Biochemist: Our target is a bacterial vacuolar H+-transporting two-sector ATPase F subunit: MDFYVIGDEHMVLGFGLVGIPGTIVSSGDQMLDEIKSVIEKNVKIIMVNERIADSVRDKIETMILKMDFPLVIEIPDRNGPLPDRKSLRELLKSSIGFSL

The starting binder is an antibody Fv with a heavy chain (HC) and a light chain (LC): VH: DVQLQESGPSLVKPSQTLSLTCSVTGDSVTNYFWSWIRKFPGNRLEYMGYVYSSGIAIYNPSLKSRISITRDTSKNQYYLDLNSVTTEDTATYYCANYSGDYWGQGTLVTVSA VL: DIVLTQSPATLSVTPGNSVSLSCRASQSIDSSLHWYQQKSHESPRLLIKFANQLLSGIPSRFSGSGSGTDFTLSINSVETEDFGMYFCQQRSNDHSTFGGGTKLEIK

Predicted structure:
């Protein structure tokens, strides 16, 4: 699988509508714990809620140090409730220049 | 299809170092974060620590002065070393990945004179 | 250390009946509580992560609830394969701990 979502219920359910699996978390420490588990799924991109990630950003960077994948991408709350495939493609293009 | 198997001595004398190996098959040891957990007589479980893919290890504070968790990617193995053991270290030792999806079968290690 | 207290220590149940197992934390761990089953002569098996998120392949008769300090594992209509030990684990920080376990046995 190429994508995984770790965020609040709204974000996880929203991306779930386009078939992207995810885990609901409520704190930065829960996010860190789940990232460690999700790395084992060999995904390429982990999308994390920016608000929740804010307090643990440095720890996330340490965790993925020396890894080519996954990429961890922070998604602001205002970007993402109810994405569709076109919306996801546009978000990735605008956020990181990802070529689809 | 990931499988884990603990190996090492079943009997260790007090004050020696307990050394265990976890052999990983079905996937690369570099794709996981790896844990050691032990179960004492009486069914109490203790989380001993884990190691990142980078090799950075995080230990239980009660053990940090005498524990080491390392790995060897060329052998697809990771290791537990516990120094200066006492009879209180008698337990069944499990290797597991961080998420807890895969566990070894466990190996009983007895510490006695 | 965050202490997890599981109760009861032993729970006897007739197959077909429903049960609830308790795990209480010595301080708030939000939802960072995970449930394992361990049958005799087997390794632990993860059932539920983050208090209430059932893993794929685990029967729907298992469910979890709670947050903060009080957590419950529920088994609706216990089957004979469900007997064994049940442990809770917290991972709210880098020093994970386990509860003392509840033995589920046939009445």
């Amino acid at each position: 699988m190429d994508f995984y979502v770790i965020g609040d219920e709204h974000m996880v359910l929203g991306f779930g509508l386009v078939g992207i699996p995810g885990t609901i978390v409520s704190s930065g420490d829960q996010m860190l714990d789940e990232i460690k588990s999700v790395i084992e799924k060999n995904v390429k991109i982990i999308m994390v809620n920016e608000r929740i990630a804010d307090s643990v950003r440095d720890k996330i960077e340490t965790m993925i140090l020396k890894m080519d994948f996954p990429l961890v991408i922070e998604i602001p709350d205002r970007n993402g409730p109810l994405p569709d495939r076109k919306s996801l493609r546009e978000l990735l293009k605008s956020s990181i220049g990802f070529s689809l | 299809d990931v499988q884990l198997q603990e190996s090492g001595p079943s009997l260790v004398k007090p004050s020696q170092t307990l050394s265990l190996t976890c052999s990983v098959t079905g996937d690369s040891v570099t794709n996981y974060f790896w844990s050691w957990i032990r179960k004492f007589p009486g069914n109490r479980l203790e989380y001993m620590g884990y190691v990142y893919s980078s090799g950075i290890a995080i230990y239980n504070p009660s053990l940090k002065s005498r524990i080491s968790i390392t790995r060897d990617t060329s052998k697809n193995q990771y290791y537990l070393d516990l120094n200066s053991v006492t009879t209180e270290d008698t337990a069944t030792y499990y290797c597991a990945n961080y998420s807890g999806d895969y566990w070894g079968q466990g190996t009983l290690v007895t510490v006695s004179a | 250390d965050i202490v997890l207290t599981q109760s009861p220590a032993t729970l006897s149940v007739t197959p077909g009946n429903s049960v609830s197992l308790s795990c209480r934390a010595s301080q708030s761990i939000d939802s960072s509580l995970h449930w394992y089953q361990q049958k005799s002569h087997e390794s632990p098996r993860l059932l539920i992560k983050f208090a209430n998120q059932l893993l794929s392949g685990i029967p729907s008769r298992f469910s979890g609830s709670g947050s903060g300090t009080d957590f419950t594992l529920s088994i609706n209509s216990v089957e004979t394969e469900d007997f064994g030990m049940y442990f809770c684990q917290q991972r709210s920080n880098d020093h994970s701990t386990f509860g003392g376990g509840t033995k589920l046995e046939i009445k």

Where do they meet?

Structural biologist: Mainly along an acidic target helix bearing Asp33, Glu34, Lys36, Ser37, Ile39 and Glu40, with the LC reaching a strand at Thr23 and Ile24. Numbering is sequential along each chain, and residues without HC or LC belong to the target. All structures and binding effects here are computed, not measured.

Biochemist: What does HC S99M, in CDR-H3, do?

Structural biologist: It is predicted to weaken binding greatly. HC Ser99 rests against Ser37 and hydrogen-bonds to Glu40. Methionine lacks the hydroxyl and is probably too long to fit beside the helix, though the mutant has no reliable pose to inspect.

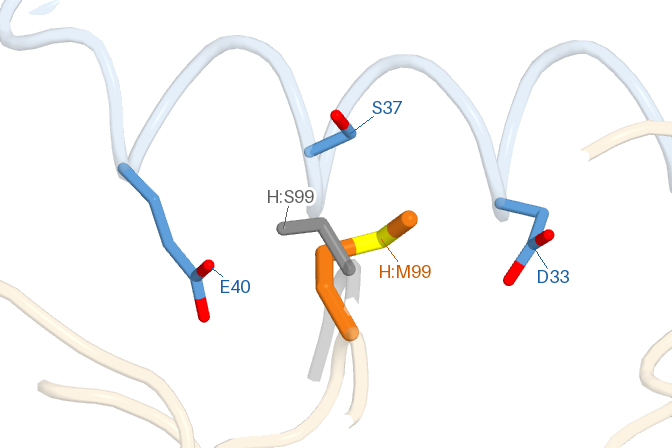
HC S99M, with the old side chain in gray, the new one in orange and target Asp33, Ser37 and Glu40 in blue. In every panel, a dashed line is a polar contact in that particular model; the text follows the consensus of the predictions, so the two can differ.

Biochemist: And HC D101T, in the same loop?

Structural biologist: Predicted binding is about unchanged, so the aspartate stays. HC Asp101 puts a negative charge near Glu40, whereas neutral threonine only grazes that residue. The apparent repulsion seems to cost little.

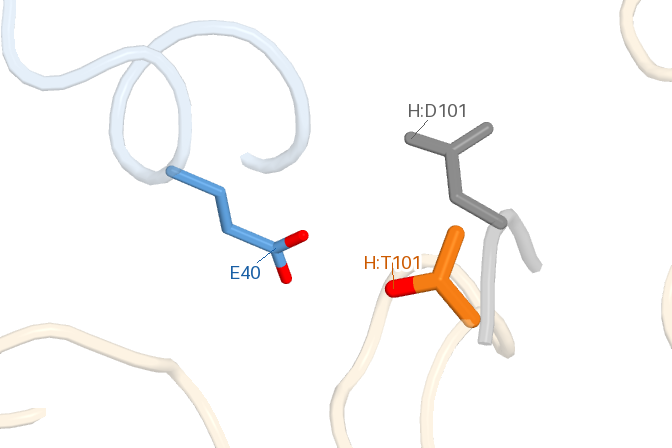
HC D101T beside target Glu40.

Biochemist: What about HC S99H?

Structural biologist: That mutant is expected to be a much weaker binder, and its placement is uncertain. Histidine can form hydrogen bonds, but its ring may not fit where serine meets Ser37 and Glu40. As with methionine, size is the likely problem.

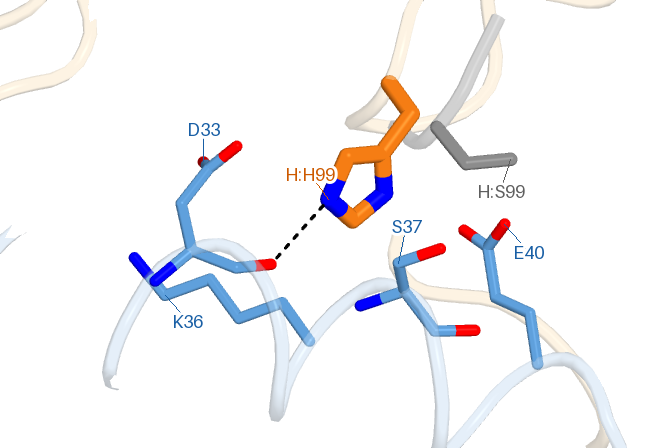
HC S99H with target Asp33, Lys36, Ser37 and Glu40.

Biochemist: How does HC Y98G fare, next door?

Structural biologist: It is predicted to impair binding severely. HC Tyr98 lies against Asp33 and Lys36, hydrogen-bonds to Asp33 and makes a backbone hydrogen bond to Glu40. No dependable pose emerges with glycine, which removes both ring and hydroxyl and may also loosen the loop.

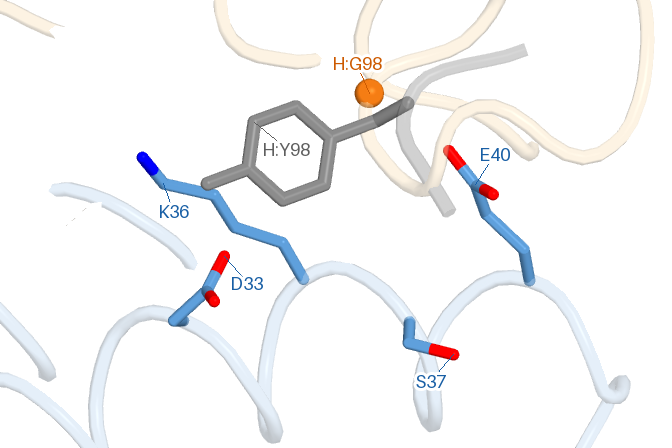
HC Y98G with target Asp33, Lys36, Ser37 and Glu40.

Biochemist: What happens with HC I58S, in CDR-H2?

Structural biologist: This mutant is expected to be a much stronger binder and becomes the working design. Neither isoleucine nor serine touches the target steadily. Elsewhere, LC Lys49 gains a hydrogen bond to Tyr4 and contact with Thr23, and LC Gln53 settles against Ile24, while Lys36 loses its contact with HC Tyr50 and its salt bridge with LC Asp94. The Fv may sit differently, but the contacts don't explain why.

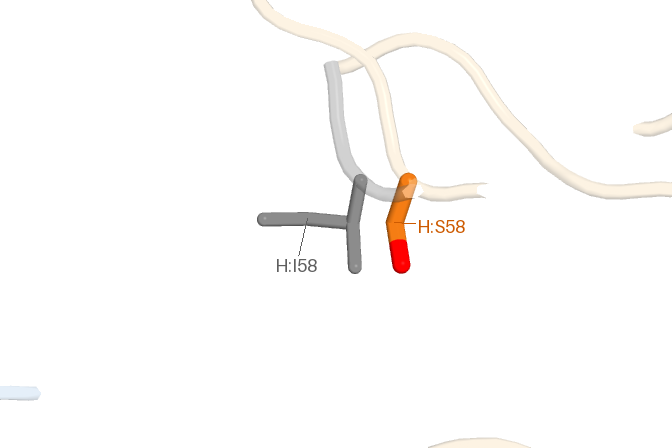
HC I58S, with no target residue near enough to be drawn.

Biochemist: On that background, what does LC Q53N do in CDR-L2?

Structural biologist: It is predicted to weaken binding sharply. LC Gln53 leans on Ile24 and hydrogen-bonds to its backbone. Asparagine has the same amide on a shorter arm and may fail to reach the strand, although there is no trustworthy pose to confirm that.

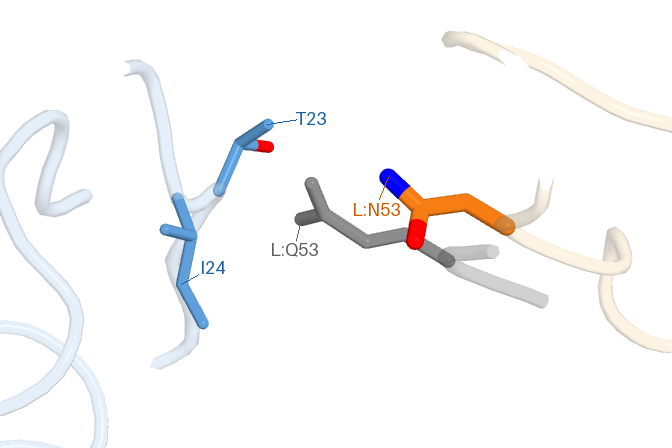
LC Q53N beside target Thr23 and Ile24.

Biochemist: And the framework mutation LC K49L?

Structural biologist: Leucine there is predicted to impair binding greatly. LC Lys49 forms a salt bridge with Glu34 and hydrogen bonds to Tyr4 and Thr23. Leucine merely brushes Glu34, and LC Gln53 stops leaning on Ile24. New HC contacts with Lys36 and Glu40 apparently cannot make up for that polar network.

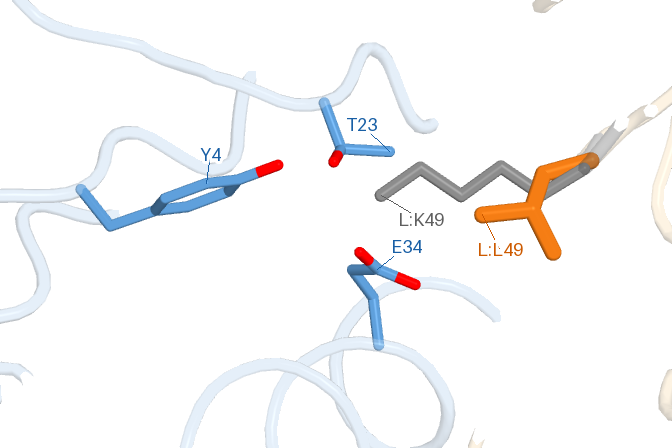
LC K49L with target Tyr4, Thr23 and Glu34.

Biochemist: What about HC F33E, in CDR-H1?

Structural biologist: The mutant is expected to be a far weaker binder. HC Phe33 covers Lys36, Ile39 and Met63, while glutamate keeps only the Lys36 contact and forms no salt bridge. A carboxylate is probably a poor partner for this largely nonpolar patch.

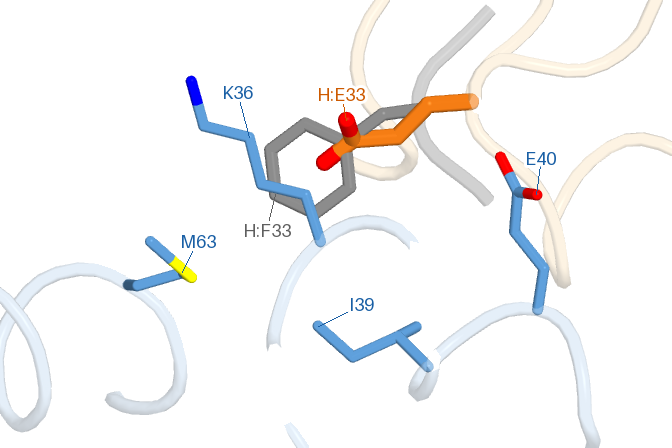
HC F33E with target Lys36, Ile39, Glu40 and Met63.

Biochemist: How does LC K49R compare with the working design?

Structural biologist: It is predicted to weaken binding by a wide margin. Arginine keeps the Glu34 salt bridge, but loses Tyr4 and Thr23 and approaches the positive Lys41. LC Ser31 and LC Phe50 also lose contacts with Gln30, and LC Gln53 its bond to Ile24, despite some gains elsewhere. Charge alone seems insufficient here; lysine's shape probably matters too.

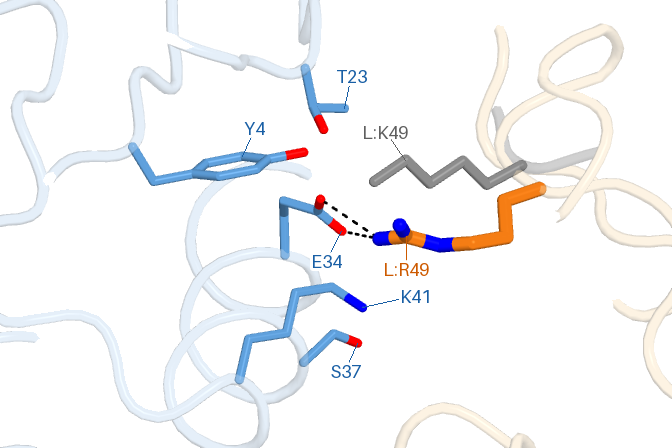
LC K49R with target Tyr4, Thr23, Glu34, Ser37 and Lys41.

Biochemist: What does LC S32G do, in CDR-L1?

Structural biologist: It is predicted to improve binding, and it joins HC I58S in the working design. Serine and glycine both just skim Gln30, so the effect is presumably indirect. HC Phe33 gives up Met63 but gains a backbone hydrogen bond to Glu40, HC Tyr50 regains Lys36, and HC Tyr52 reaches Met67. Glycine may let the Fv settle a little differently.

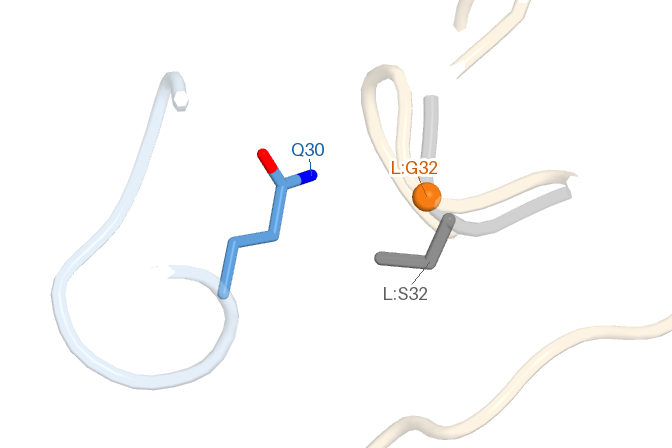
LC S32G beside target Gln30.

Biochemist: And LC R91H, in CDR-L3?

Structural biologist: That mutation is predicted to impair binding heavily. LC Arg91 forms a salt bridge with Asp33 and a hydrogen bond to Ser37. Histidine, shorter and mostly neutral, still touches Asp33 but makes neither. The disturbance seems to spread, since LC Lys49 loses its hydrogen bonds and LC Asn93 its backbone bond to Asp29.

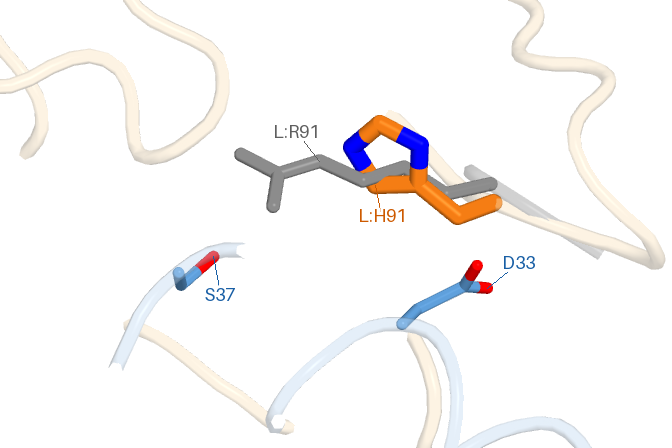
LC R91H with target Asp33 and Ser37.

Biochemist: Back in CDR-H3, what about HC S99G?

Structural biologist: Binding is predicted to stay about level, so serine remains. Glycine drops the Ser37 contact and the side-chain bond to Glu40 but keeps the backbone one. LC Ile29 gains a backbone bond to Gln30, while HC Asp101 comes near the like-charged Glu40. Set beside methionine and histidine, this suggests that small size matters more than the hydroxyl.

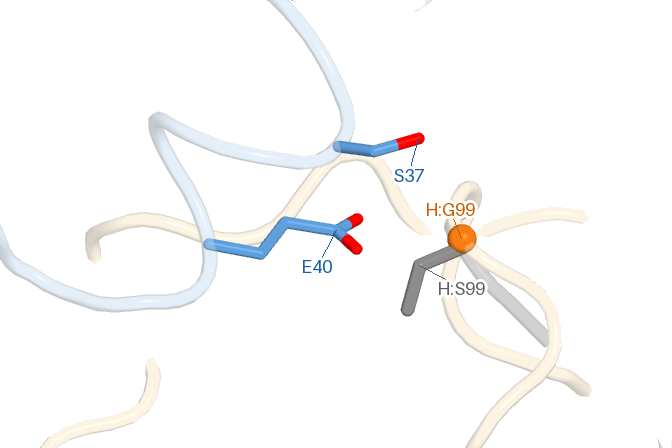
HC S99G with target Ser37 and Glu40.

Biochemist: How does LC S31F fare, in CDR-L1?

Structural biologist: It is expected to be a much weaker binder. LC Ser31 hydrogen-bonds to Ser26 and Gln30, whereas phenylalanine hardly meets either. HC Phe33 recovers Met63, but HC Tyr50 leaves Lys36. This polar edge seems to offer a bulky ring little in exchange for the lost bonds.

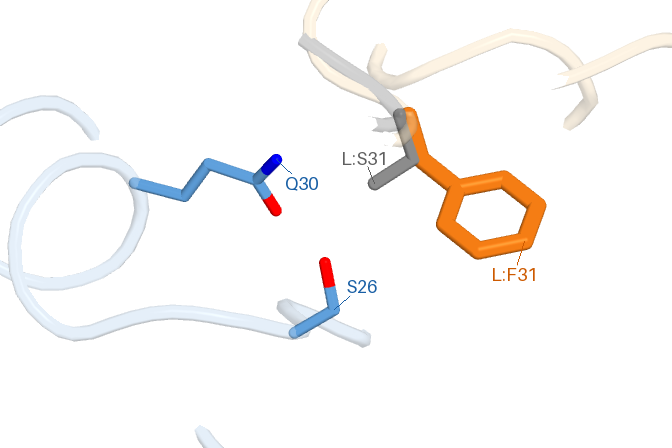
LC S31F with target Ser26 and Gln30.

Biochemist: And HC Y32W, in CDR-H1?

Structural biologist: No real change in binding is predicted, and the tyrosine is kept. Either ring lies against Glu40. With tryptophan, HC Asn31 reaches Met67 and the Phe69 backbone, while HC Phe33 trades its Glu40 backbone bond for contact with Met63. These shifts may roughly cancel.

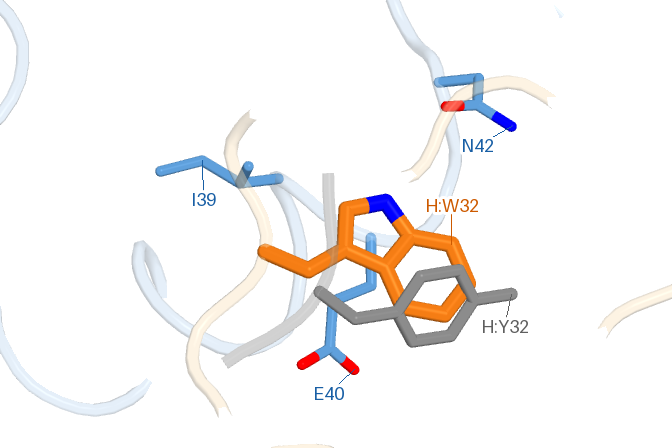
HC Y32W with target Ile39, Glu40 and Asn42.

Biochemist: What does LC Q53E do?

Structural biologist: Glutamate is predicted to weaken binding greatly. Where glutamine holds Ile24, it makes no lasting contact. LC Ser31 also loses its hydrogen bonds and HC Ser99 leaves Ser37, although new bonds appear elsewhere. Glutamate has glutamine's length but is charged and lacks its hydrogen-bond donor. Together with asparagine, this suggests the position needs both the reach and the amide.

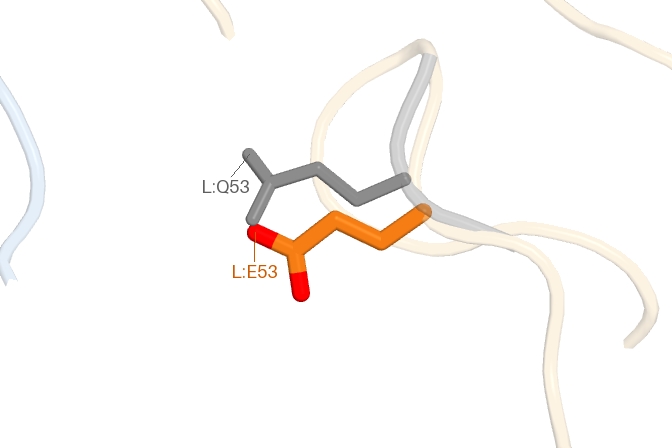
LC Q53E, with the old binder laid onto the new pose and no target residue near enough to be drawn.

Biochemist: Which design comes out best overall?

Structural biologist: The one carrying HC I58S/LC S32G, which is expected to be a much stronger binder than the start and has a confidently modelled interface. Its sequence is: VH: DVQLQESGPSLVKPSQTLSLTCSVTGDSVTNYFWSWIRKFPGNRLEYMGYVYSSGIASYNPSLKSRISITRDTSKNQYYLDLNSVTTEDTATYYCANYSGDYWGQGTLVTVSA VL: DIVLTQSPATLSVTPGNSVSLSCRASQSIDSGLHWYQQKSHESPRLLIKFANQLLSGIPSRFSGSGSGTDFTLSINSVETEDFGMYFCQQRSNDHSTFGGGTKLEIK

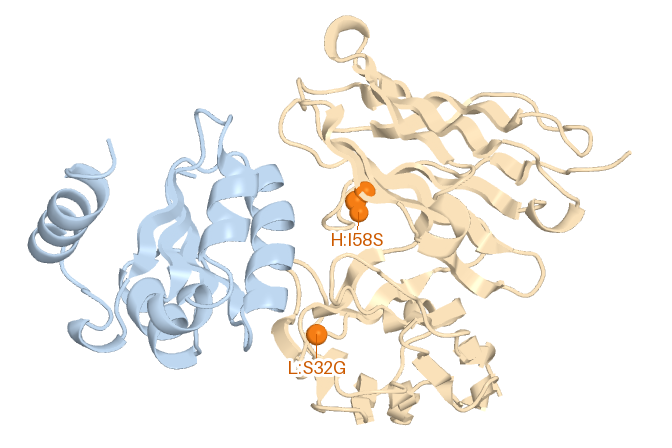
The whole final complex, with the target in pale blue, the binder in pale orange and the HC I58S/LC S32G sites as orange spheres.

Biochemist: So what does this target want from a binder?

Structural biologist: The predictions favor well-fitted positive side chains facing the acidic helix: LC Arg91 at Asp33, and LC Lys49 linking Glu34 with Tyr4 and Thr23. They favor aromatic rings along that helix, with HC Phe33 over Lys36 and Ile39 and HC Tyr98 over Asp33 and Lys36. At the edge they prefer neutral hydrogen-bonding groups, LC Gln53 for the Ile24 backbone and LC Ser31 for Ser26 and Gln30.

HC position 99 does best small, while HC 32 accepts tryptophan and HC 101 threonine. Serine at HC 58 and glycine at LC 32 are favored despite little or no direct contact. The changes to avoid are bulk at HC 99 or LC 31, loss of the rings at HC 33 and 98, and even conservative-looking swaps that alter the reach, shape or charge of LC 49, 53 or 91.